The target was YfaZ from Saccharospirillaceae: MAENLESCFMFKKTLAAVLATASASVFAGGAVDFALSDKSVRLEHDAVLVGTGAHLSTGGIYNEDSGNWALSAGFNAVDATMANRELIGGVGFRGFGLHTVQSDISVAIGVGGFLRWQPDFMNGLGLEGQGYVAPSILSFGDLVDTYEGVGRLTYKVLPQARAFLGYHVLGGTYTDGNVWEAVDSTFHIGFRITY

The starting antibody Fv, numbered sequentially along each chain: VH: EVQLVESGAEVKKPGSSVKVSCKASGYTYTSYVDHWVRQAPGQGLEWMGGILPNFGEIYYAQKFQGRVTITADESTSTAYMELSSLRSEDTAVYYCAREYVIGGERDAVWGQGTTVTVSS VL: QSALTQPASVSGSLGQSVTISCTGTSSEYGNLKYVSWYQQHPGKAPNLMIYEDKRQSGVSNRFSGSKSGNTASLTISGLQAEDEADYYCSSEASGIRWVFGGGTKLTVL

Folding the sequences together gives this model.
Amino acid sequence: MAENLESCFMFKKTLAAVLATASASVFAGGAVDFALSDKSVRLEHDAVLVGTGAHLSTGGIYNEDSGNWALSAGFNAVDATMANRELIGGVGFRGFGLHTVQSDISVAIGVGGFLRWQPDFMNGLGLEGQGYVAPSILSFGDLVDTYEGVGRLTYKVLPQARAFLGYHVLGGTYTDGNVWEAVDSTFHIGFRITY
Amino acid sequence: EVQLVESGAEVKKPGSSVKVSCKASGYTYTSYVDHWVRQAPGQGLEWMGGILPNFGEIYYAQKFQGRVTITADESTSTAYMELSSLRSEDTAVYYCAREYVIGGERDAVWGQGTTVTVSS
Amino acid sequence: QSALTQPASVSGSLGQSVTISCTGTSSEYGNLKYVSWYQQHPGKAPNLMIYEDKRQSGVSNRFSGSKSGNTASLTISGLQAEDEADYYCSSEASGIRWVFGGGTKLTVL
């Protein structure tokens, strides 16, 4: 109970910081994702850096069932020229800070990327995926490895709004007991707002 | 056939801002890029930036970073370019251009241009 | 930005052929990707003529584009008076950026 309340308080402060960065004038535009599952809340801001077209992302997830949470920040080099502008993708890295009941805070730096595909023939439907893997050399604290994956089916509901449903996994293997533990492994629904 | 119609000519004082609109009509594609290009009198074409609204991607030429803002409103099929802190050398014709795919082939259509004159 | 070099002017007689070159520097990444050719008559907006080697809809088959190494070429055969215009090449840089050449004034004699 007390750990979950403290974790919730930390998440609320992180959420406020993410919302503040979404209004920063240094960014040319971007998107905010909000996702809900039966046990977790996830918020992510994906900003396009002025001049380069690279993406800077920040995000957080809170699992109210376990009290586990994570914060992340990443950087991707993005290519918007693929498949006649119907496919966008990026490669890069993403830092994770994981908090679980087994470990206070553990850090990892993953490499990976994302793809988003919205072809005209699907009339507003699209697919997206994201994945990052942190091998042991880039996993710190009590972590042996860390990975994140997400897959989504998306739909353009409004000009600047997409609804989605999908699956998100974030977790790692811990040195104590060599046991994999998830911060999140759930189906979710949500929306993405571009600006 | 896609057609782009830009807002009317503007006369501005140094230090002010101008916002040019570009309204698309005709057949609309979800996978397109709206580019902004300017041409000073007697000069060549200069790319300012562009937006890919379907994914929220916005790119600016480094020369205009901090002064240019490109937005789009897909519900009205209108793109916007705002240039702030105007100087006399910003006097130019400002074009919008839509890059899109039709029949599997990439194509582009240009607006008629908006003349912006910056003078004291 | 990658530099795209075009001759400042080119001339030809009615019925002849001319070729306009567009050369990128070898020191820049991606300097001749997705080359396009635009025609601009005085007081008018540019008009896309060629994307890579593909003529756009409504463009005469007298216009052709080619690329070899770091150089792209626009060839106009059977020159006509209305071909007198400014011609720009462009290339796509990282992201969705367009880079333009300095332009070539074509004079029909």

All structures and binding outcomes here were predicted by computation, not measured.

## Step 1: Heavy-chain L52E, E57D and Y59A

Following heavy-chain L52E, E57D and Y59A, predicted binding was greatly reduced. In CDR-H2, E57 had hydrogen-bonded to target H55, while Y59 lay against target T52 and G53. The shorter replacements lost those contacts, E52 only grazed target R85, and the antibody shifted. The starting design remained the template, the best design so far and the base for further mutations.

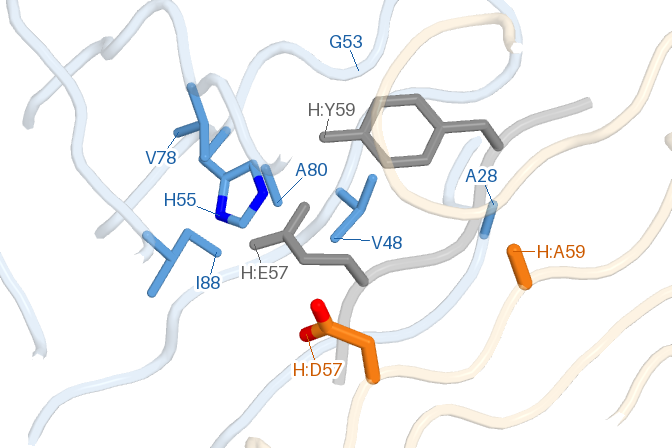
Heavy-chain E57D and Y59A, with old side chains in gray, new ones in orange, and target residues including G53, H55 and I88 in blue. Throughout, dashed lines are the polar contacts of just the one model drawn; the text counts only contacts that most of the models share.

## Step 2: Heavy-chain S31D

For heavy-chain S31D, the computed binding verdict was unfavorable. This CDR-H1 serine had hydrogen-bonded to target D120. Aspartate touched target R85 but put a negative charge near target E86 and D120, making repulsion a likely explanation. The template kept its serine.

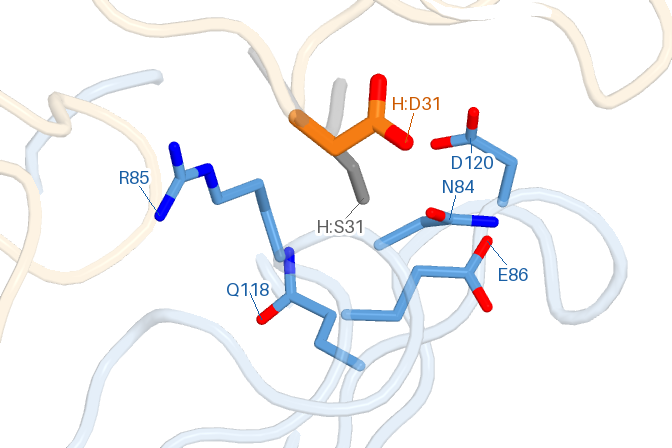
Heavy-chain S31D beside target R85, E86 and D120.

## Step 3: Heavy-chain V33Q and N54T

Relative to the template, heavy-chain V33Q with N54T was predicted to bind about the same. In CDR-H1, Q33 replaced packing against target R85 with a hydrogen bond. T54 bonded to target Q118 and R162 through its backbone, where asparagine had also used its side chain. The antibody shifted, gaining backbone bonds but losing the bond to target H55, perhaps an even trade. Neither mutation was kept.

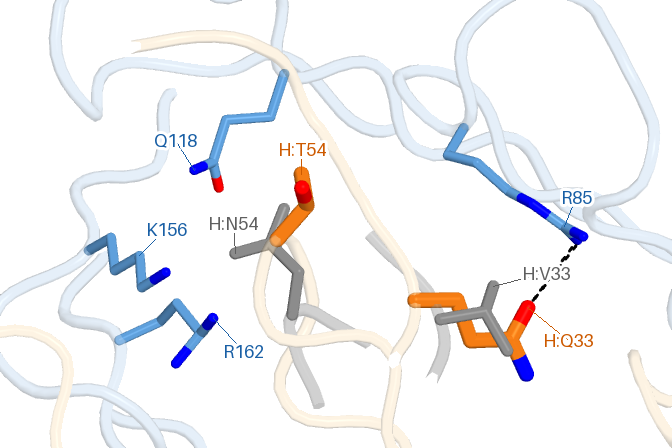
Heavy-chain N54T and V33Q with target R85, Q118 and R162.

## Step 4: Heavy-chain F55I, E99Y and V101Y

The heavy-chain F55I, E99Y and V101Y variant, set against the template, was a far weaker predicted binder and was dropped. F55 had nestled against target E86, I88, R116 and Q118. In CDR-H3, E99 had formed a salt bridge with target R85, and V101 had touched target N84. Losing the ring or the charge could have been costly, but the variant could not be placed reliably enough to tell.

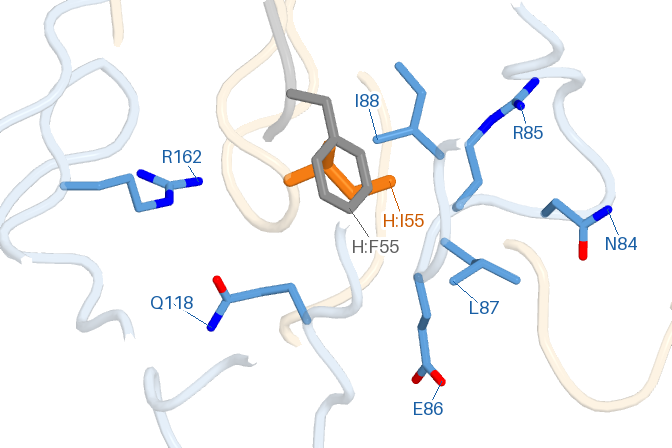
Heavy-chain F55I with target E86, I88 and Q118.

## Step 5: Heavy-chain N54H and Y59W

With heavy-chain N54H and Y59W, modelled binding essentially stayed put, so the template did too. H54 still engaged target Q118 and R162. W59 preserved the packing against target T52 and G53 and added a hydrogen bond to the T52 backbone, while heavy-chain S31 lost one to target D120. Both rings appeared to be workable substitutes.

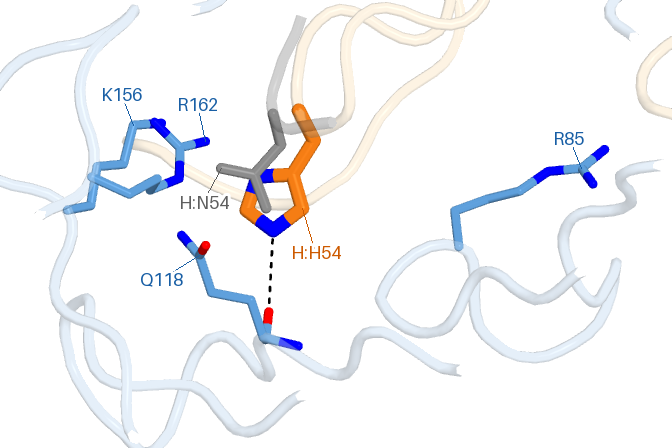
Heavy-chain N54H near target Q118 and R162.

## Step 6: Heavy-chain F55T, light-chain G95T

With heavy-chain F55T and light-chain G95T, the antibody was expected to bind much less tightly, and the pair was discarded. G95, in CDR-L3, had only brushed target T81 and R85. No dependable pose emerged. Small, polar threonine plausibly could not replace the broad packing of F55, though the light-chain mutation may also have hurt.

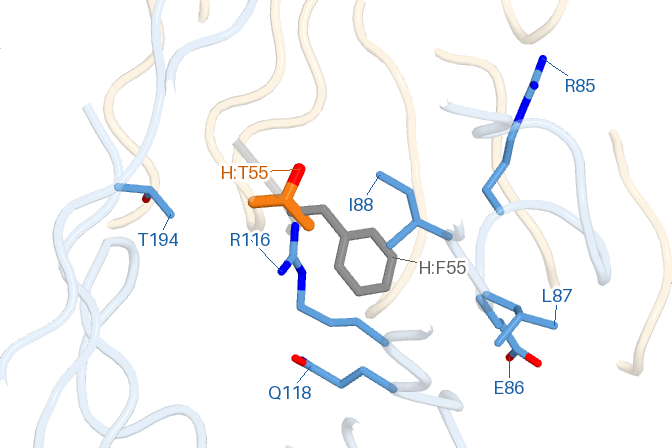
Heavy-chain F55T, overlaid on the template's pose, with target E86, I88, R116 and Q118.

## Step 7: Heavy-chain T30Y

Following heavy-chain T30Y, predicted binding was practically unaltered. The CDR-H1 threonine had hydrogen-bonded to target D120, whereas tyrosine merely skimmed target D120 and K156. That bond therefore seemed dispensable. The mutation was not carried forward.

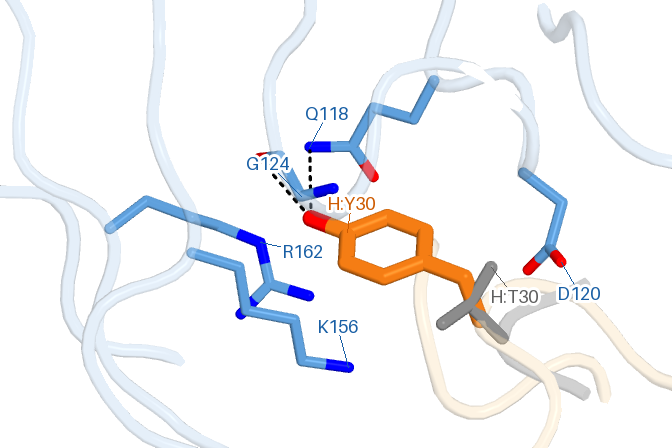
Heavy-chain T30Y near target D120 and K156.

## Step 8: Heavy-chain G104I, light-chain E92Q

For heavy-chain G104I with light-chain E92Q, the predicted verdict was unfavorable, and the template stood. Position 104 lost its faint contact with target N84. Neutral Q92 rested against target T81 instead of forming a salt bridge with target R85, and light-chain I96 also left R85 as the antibody shifted. New CDR-H2 contacts apparently did not compensate.

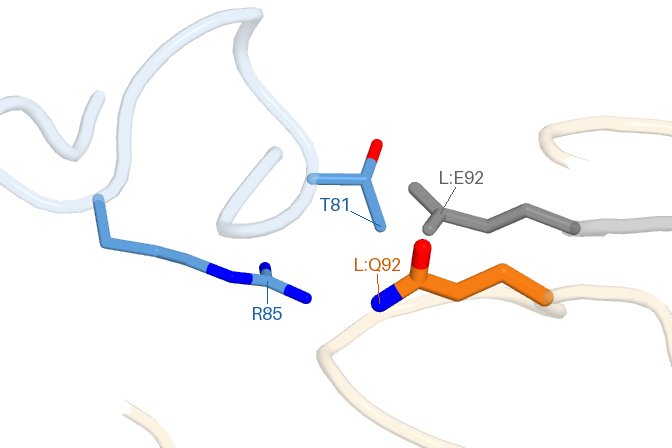
Light-chain E92Q with target T81 and R85.

## Step 9: Heavy-chain L52V, Y59L and E99K

Relative to the template, heavy-chain L52V, Y59L and E99K together were predicted to bind far worse and were set aside. L52 had made only marginal contacts, but Y59 had covered target T52 and G53, and E99 had paired with target R85. A positive lysine beside that arginine was a natural suspect, although there was no trustworthy pose to check.

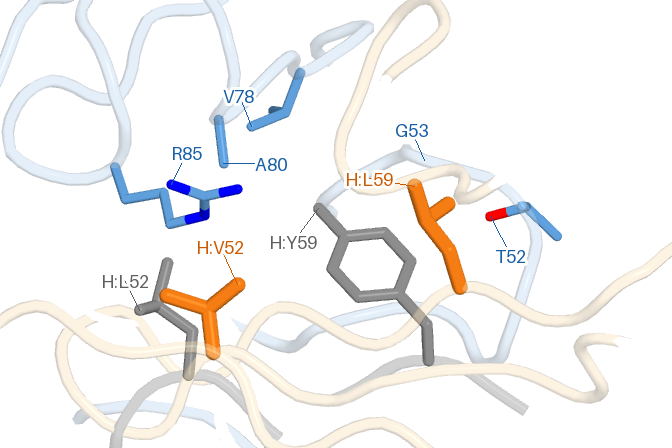
Heavy-chain Y59L and L52V with target T52, G53, A80 and R85.

## Step 10: Heavy-chain S31E, light-chain E92D

The variant with heavy-chain S31E and light-chain E92D was modelled as a much weaker binder than the template and was rejected. E31 gave up serine's bonds to target D120 and pressed against the like-charged target E86. D92 kept its charge but lost the bridge to target R85 in a shifted pose, suggesting that reach mattered there too.

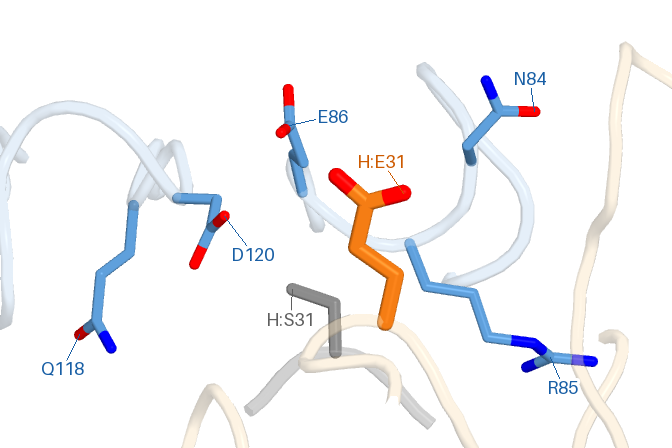
Heavy-chain S31E beside target E86 and D120.

## Step 11: Heavy-chain S31N and V101F

With heavy-chain S31N and V101F, predicted binding went up. N31 exchanged the bonds to target D120 for one to the backbone of target N84, and lay against target R85 and E86. Asparagine resembles aspartate in size but lacks its charge, which probably suited this acidic patch. The larger F101 reached both target N84 and R85, and heavy-chain Y29 gained contact with target D120. Either mutation could have driven the gain, and both entered the template.

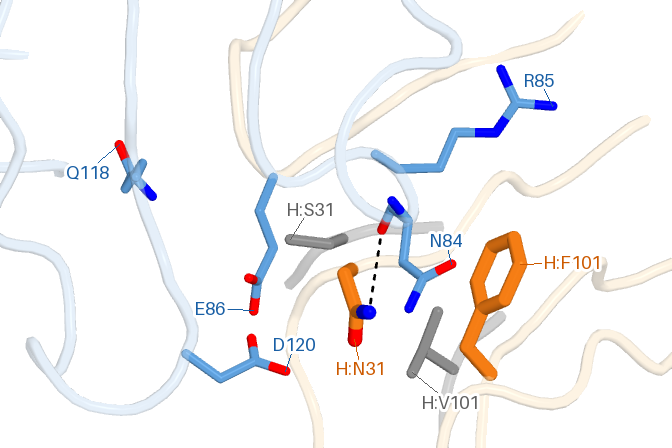
Heavy-chain S31N and V101F with target N84, R85 and E86.

## Step 12: Heavy-chain I102T and A108E, light-chain G95E

With heavy-chain I102T and A108E plus light-chain G95E, the antibody was expected to bind more tightly. The contacts did not explain why. Neither CDR-H3 position touched the target consistently before or after, and position 95 went from grazing target G53 to placing a negative charge near target D79. All three mutations joined the template.

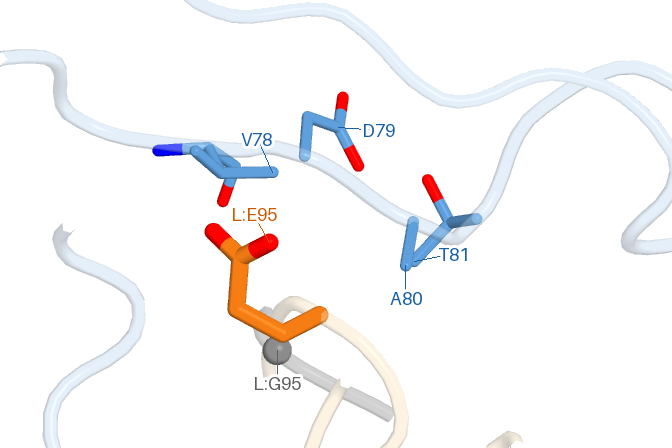
Light-chain G95E near target V78, D79 and T81, with the old binder overlaid on the new pose.

## Step 13: Heavy-chain N31T, N54Y and Y59R

Following heavy-chain N31T, N54Y and Y59R, computed binding was sharply reduced. In the updated template, N31 had hydrogen-bonded to target Q118 and D120, but T31 only leaned on target E86. Y54 swapped side-chain bonds to target K156 and R162 for packing and a bond to target Q118, while R59 still touched target G53. The lost bonds may have contributed, and none of the three was kept.

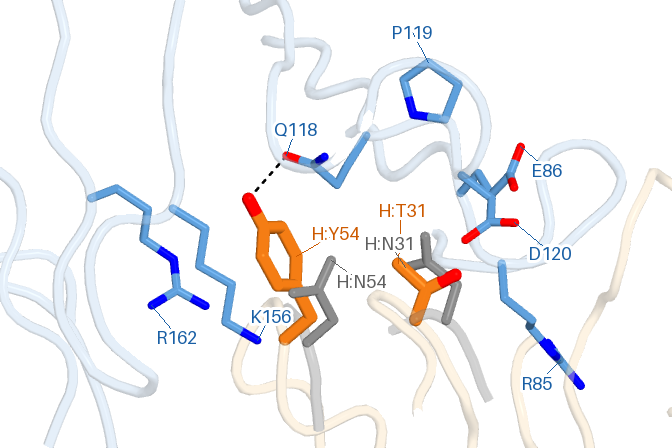
Heavy-chain N54Y and N31T with target E86, Q118, D120, K156 and R162.

## Step 14: Heavy-chain P53I

For heavy-chain P53I, the predicted verdict was favorable, and it became the template. Proline had made no lasting contact. Isoleucine packed against target P159, and its backbone hydrogen-bonded to target K156 and R162. The antibody shifted, bringing heavy-chain L52 onto target R85 and I88, while heavy-chain N31 traded several contacts for a bond to target N84. Besides adding hydrophobic contact, replacing rigid proline may have let CDR-H2 settle more comfortably.

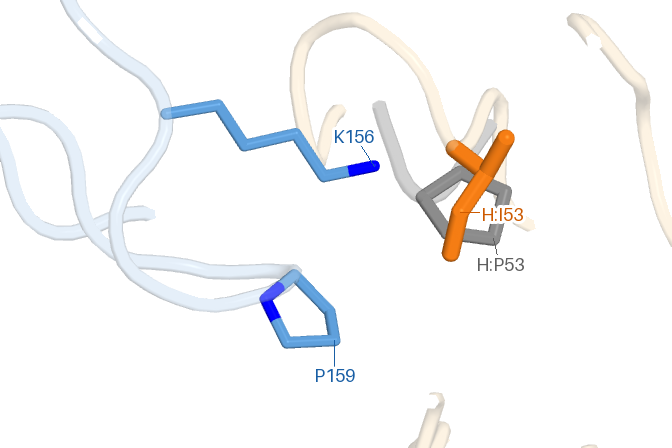
Heavy-chain P53I near target K156 and P159, with the old binder overlaid on the new pose.

## Step 15: Heavy-chain F55Y and E57T, light-chain E28S

Relative to the template, heavy-chain F55Y and E57T with light-chain E28S were predicted to bind worse and were left behind. Y55 kept most of the ring's packing and added hydrogen bonds to the target backbone. In CDR-L1, E28S cost only a glancing contact with target G51. E57, however, had by now formed salt bridges with target R116 and R192, and their loss seemed the likeliest cause.

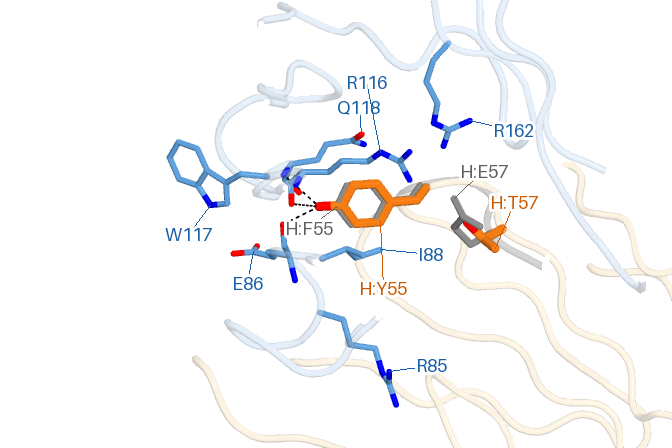
Heavy-chain F55Y and E57T with target E86, I88, R116 and Q118.

## Step 16: Heavy-chain N31S, light-chain E95G and I96E

The variant with heavy-chain N31S and light-chain E95G and I96E was a weaker predicted binder than the template and was not adopted. S31 lost the bond to target N84. E95 had come to lie against target G53 and V78 and hydrogen-bond to target H55, whereas glycine only brushed G53. E96 gained packing against target A80 and T81 and a bond to the T81 backbone, apparently too little to compensate.

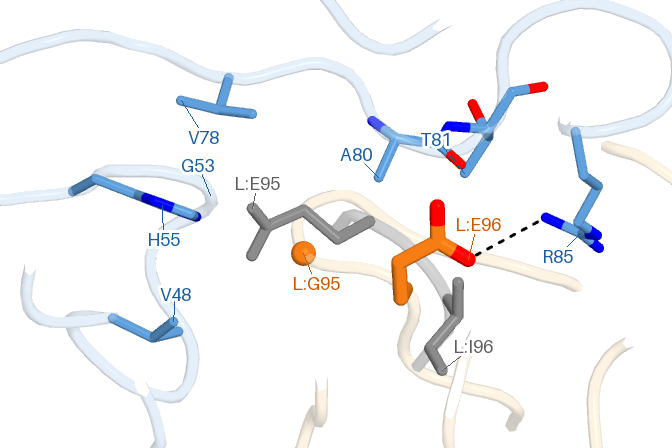
Light-chain E95G and I96E with target G53, H55, V78, A80 and T81.

## The resulting design

The best design came from step 14 and was predicted to bind far better than the start. It carried heavy-chain S31N, P53I, V101F, I102T and A108E, plus light-chain G95E.

Its sequence: VH: EVQLVESGAEVKKPGSSVKVSCKASGYTYTNYVDHWVRQAPGQGLEWMGGILINFGEIYYAQKFQGRVTITADESTSTAYMELSSLRSEDTAVYYCAREYFTGGERDEVWGQGTTVTVSS VL: QSALTQPASVSGSLGQSVTISCTGTSSEYGNLKYVSWYQQHPGKAPNLMIYEDKRQSGVSNRFSGSKSGNTASLTISGLQAEDEADYYCSSEASEIRWVFGGGTKLTVL

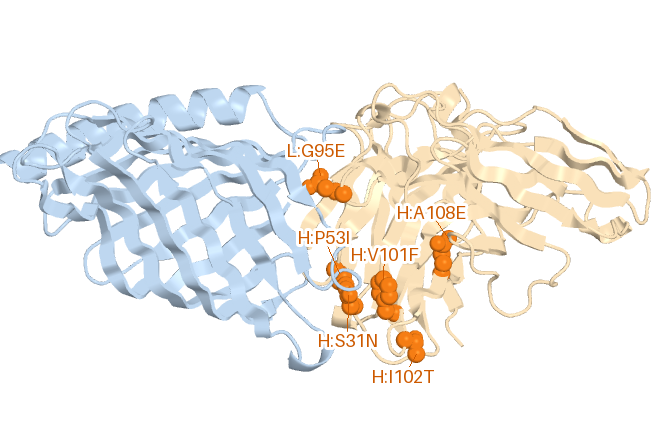
The whole final complex, with the target in pale blue, the binder in pale orange and side chains that differ from the start as orange spheres.

## What YfaZ wants from a binder

The predictions favored surrounding target R85 with glutamates at heavy-chain 99 and light-chain 92, supported by hydrophobic heavy-chain V33, L52 and F101. Every variant that altered either glutamate fared worse, though always alongside other mutations.

In heavy-chain CDR-H2, they favored isoleucine over proline at 53, the only gain isolated to one mutation. They also favored phenylalanine at 55 against target I88 and its neighbors, and glutamate at 57 within reach of target R116 and R192. Position 54 tolerated threonine or histidine, while 59 held up only in variants with an aromatic ring there.

Within combined mutations, the predictions preferred neutral asparagine at heavy-chain 31 and glutamate at light-chain 95. They argued against an acid at heavy-chain 31 near target E86 and D120, against removing the rings at heavy-chain 55 and 59, and against shortening, neutralizing or reversing the charge of the glutamates facing the target's arginines.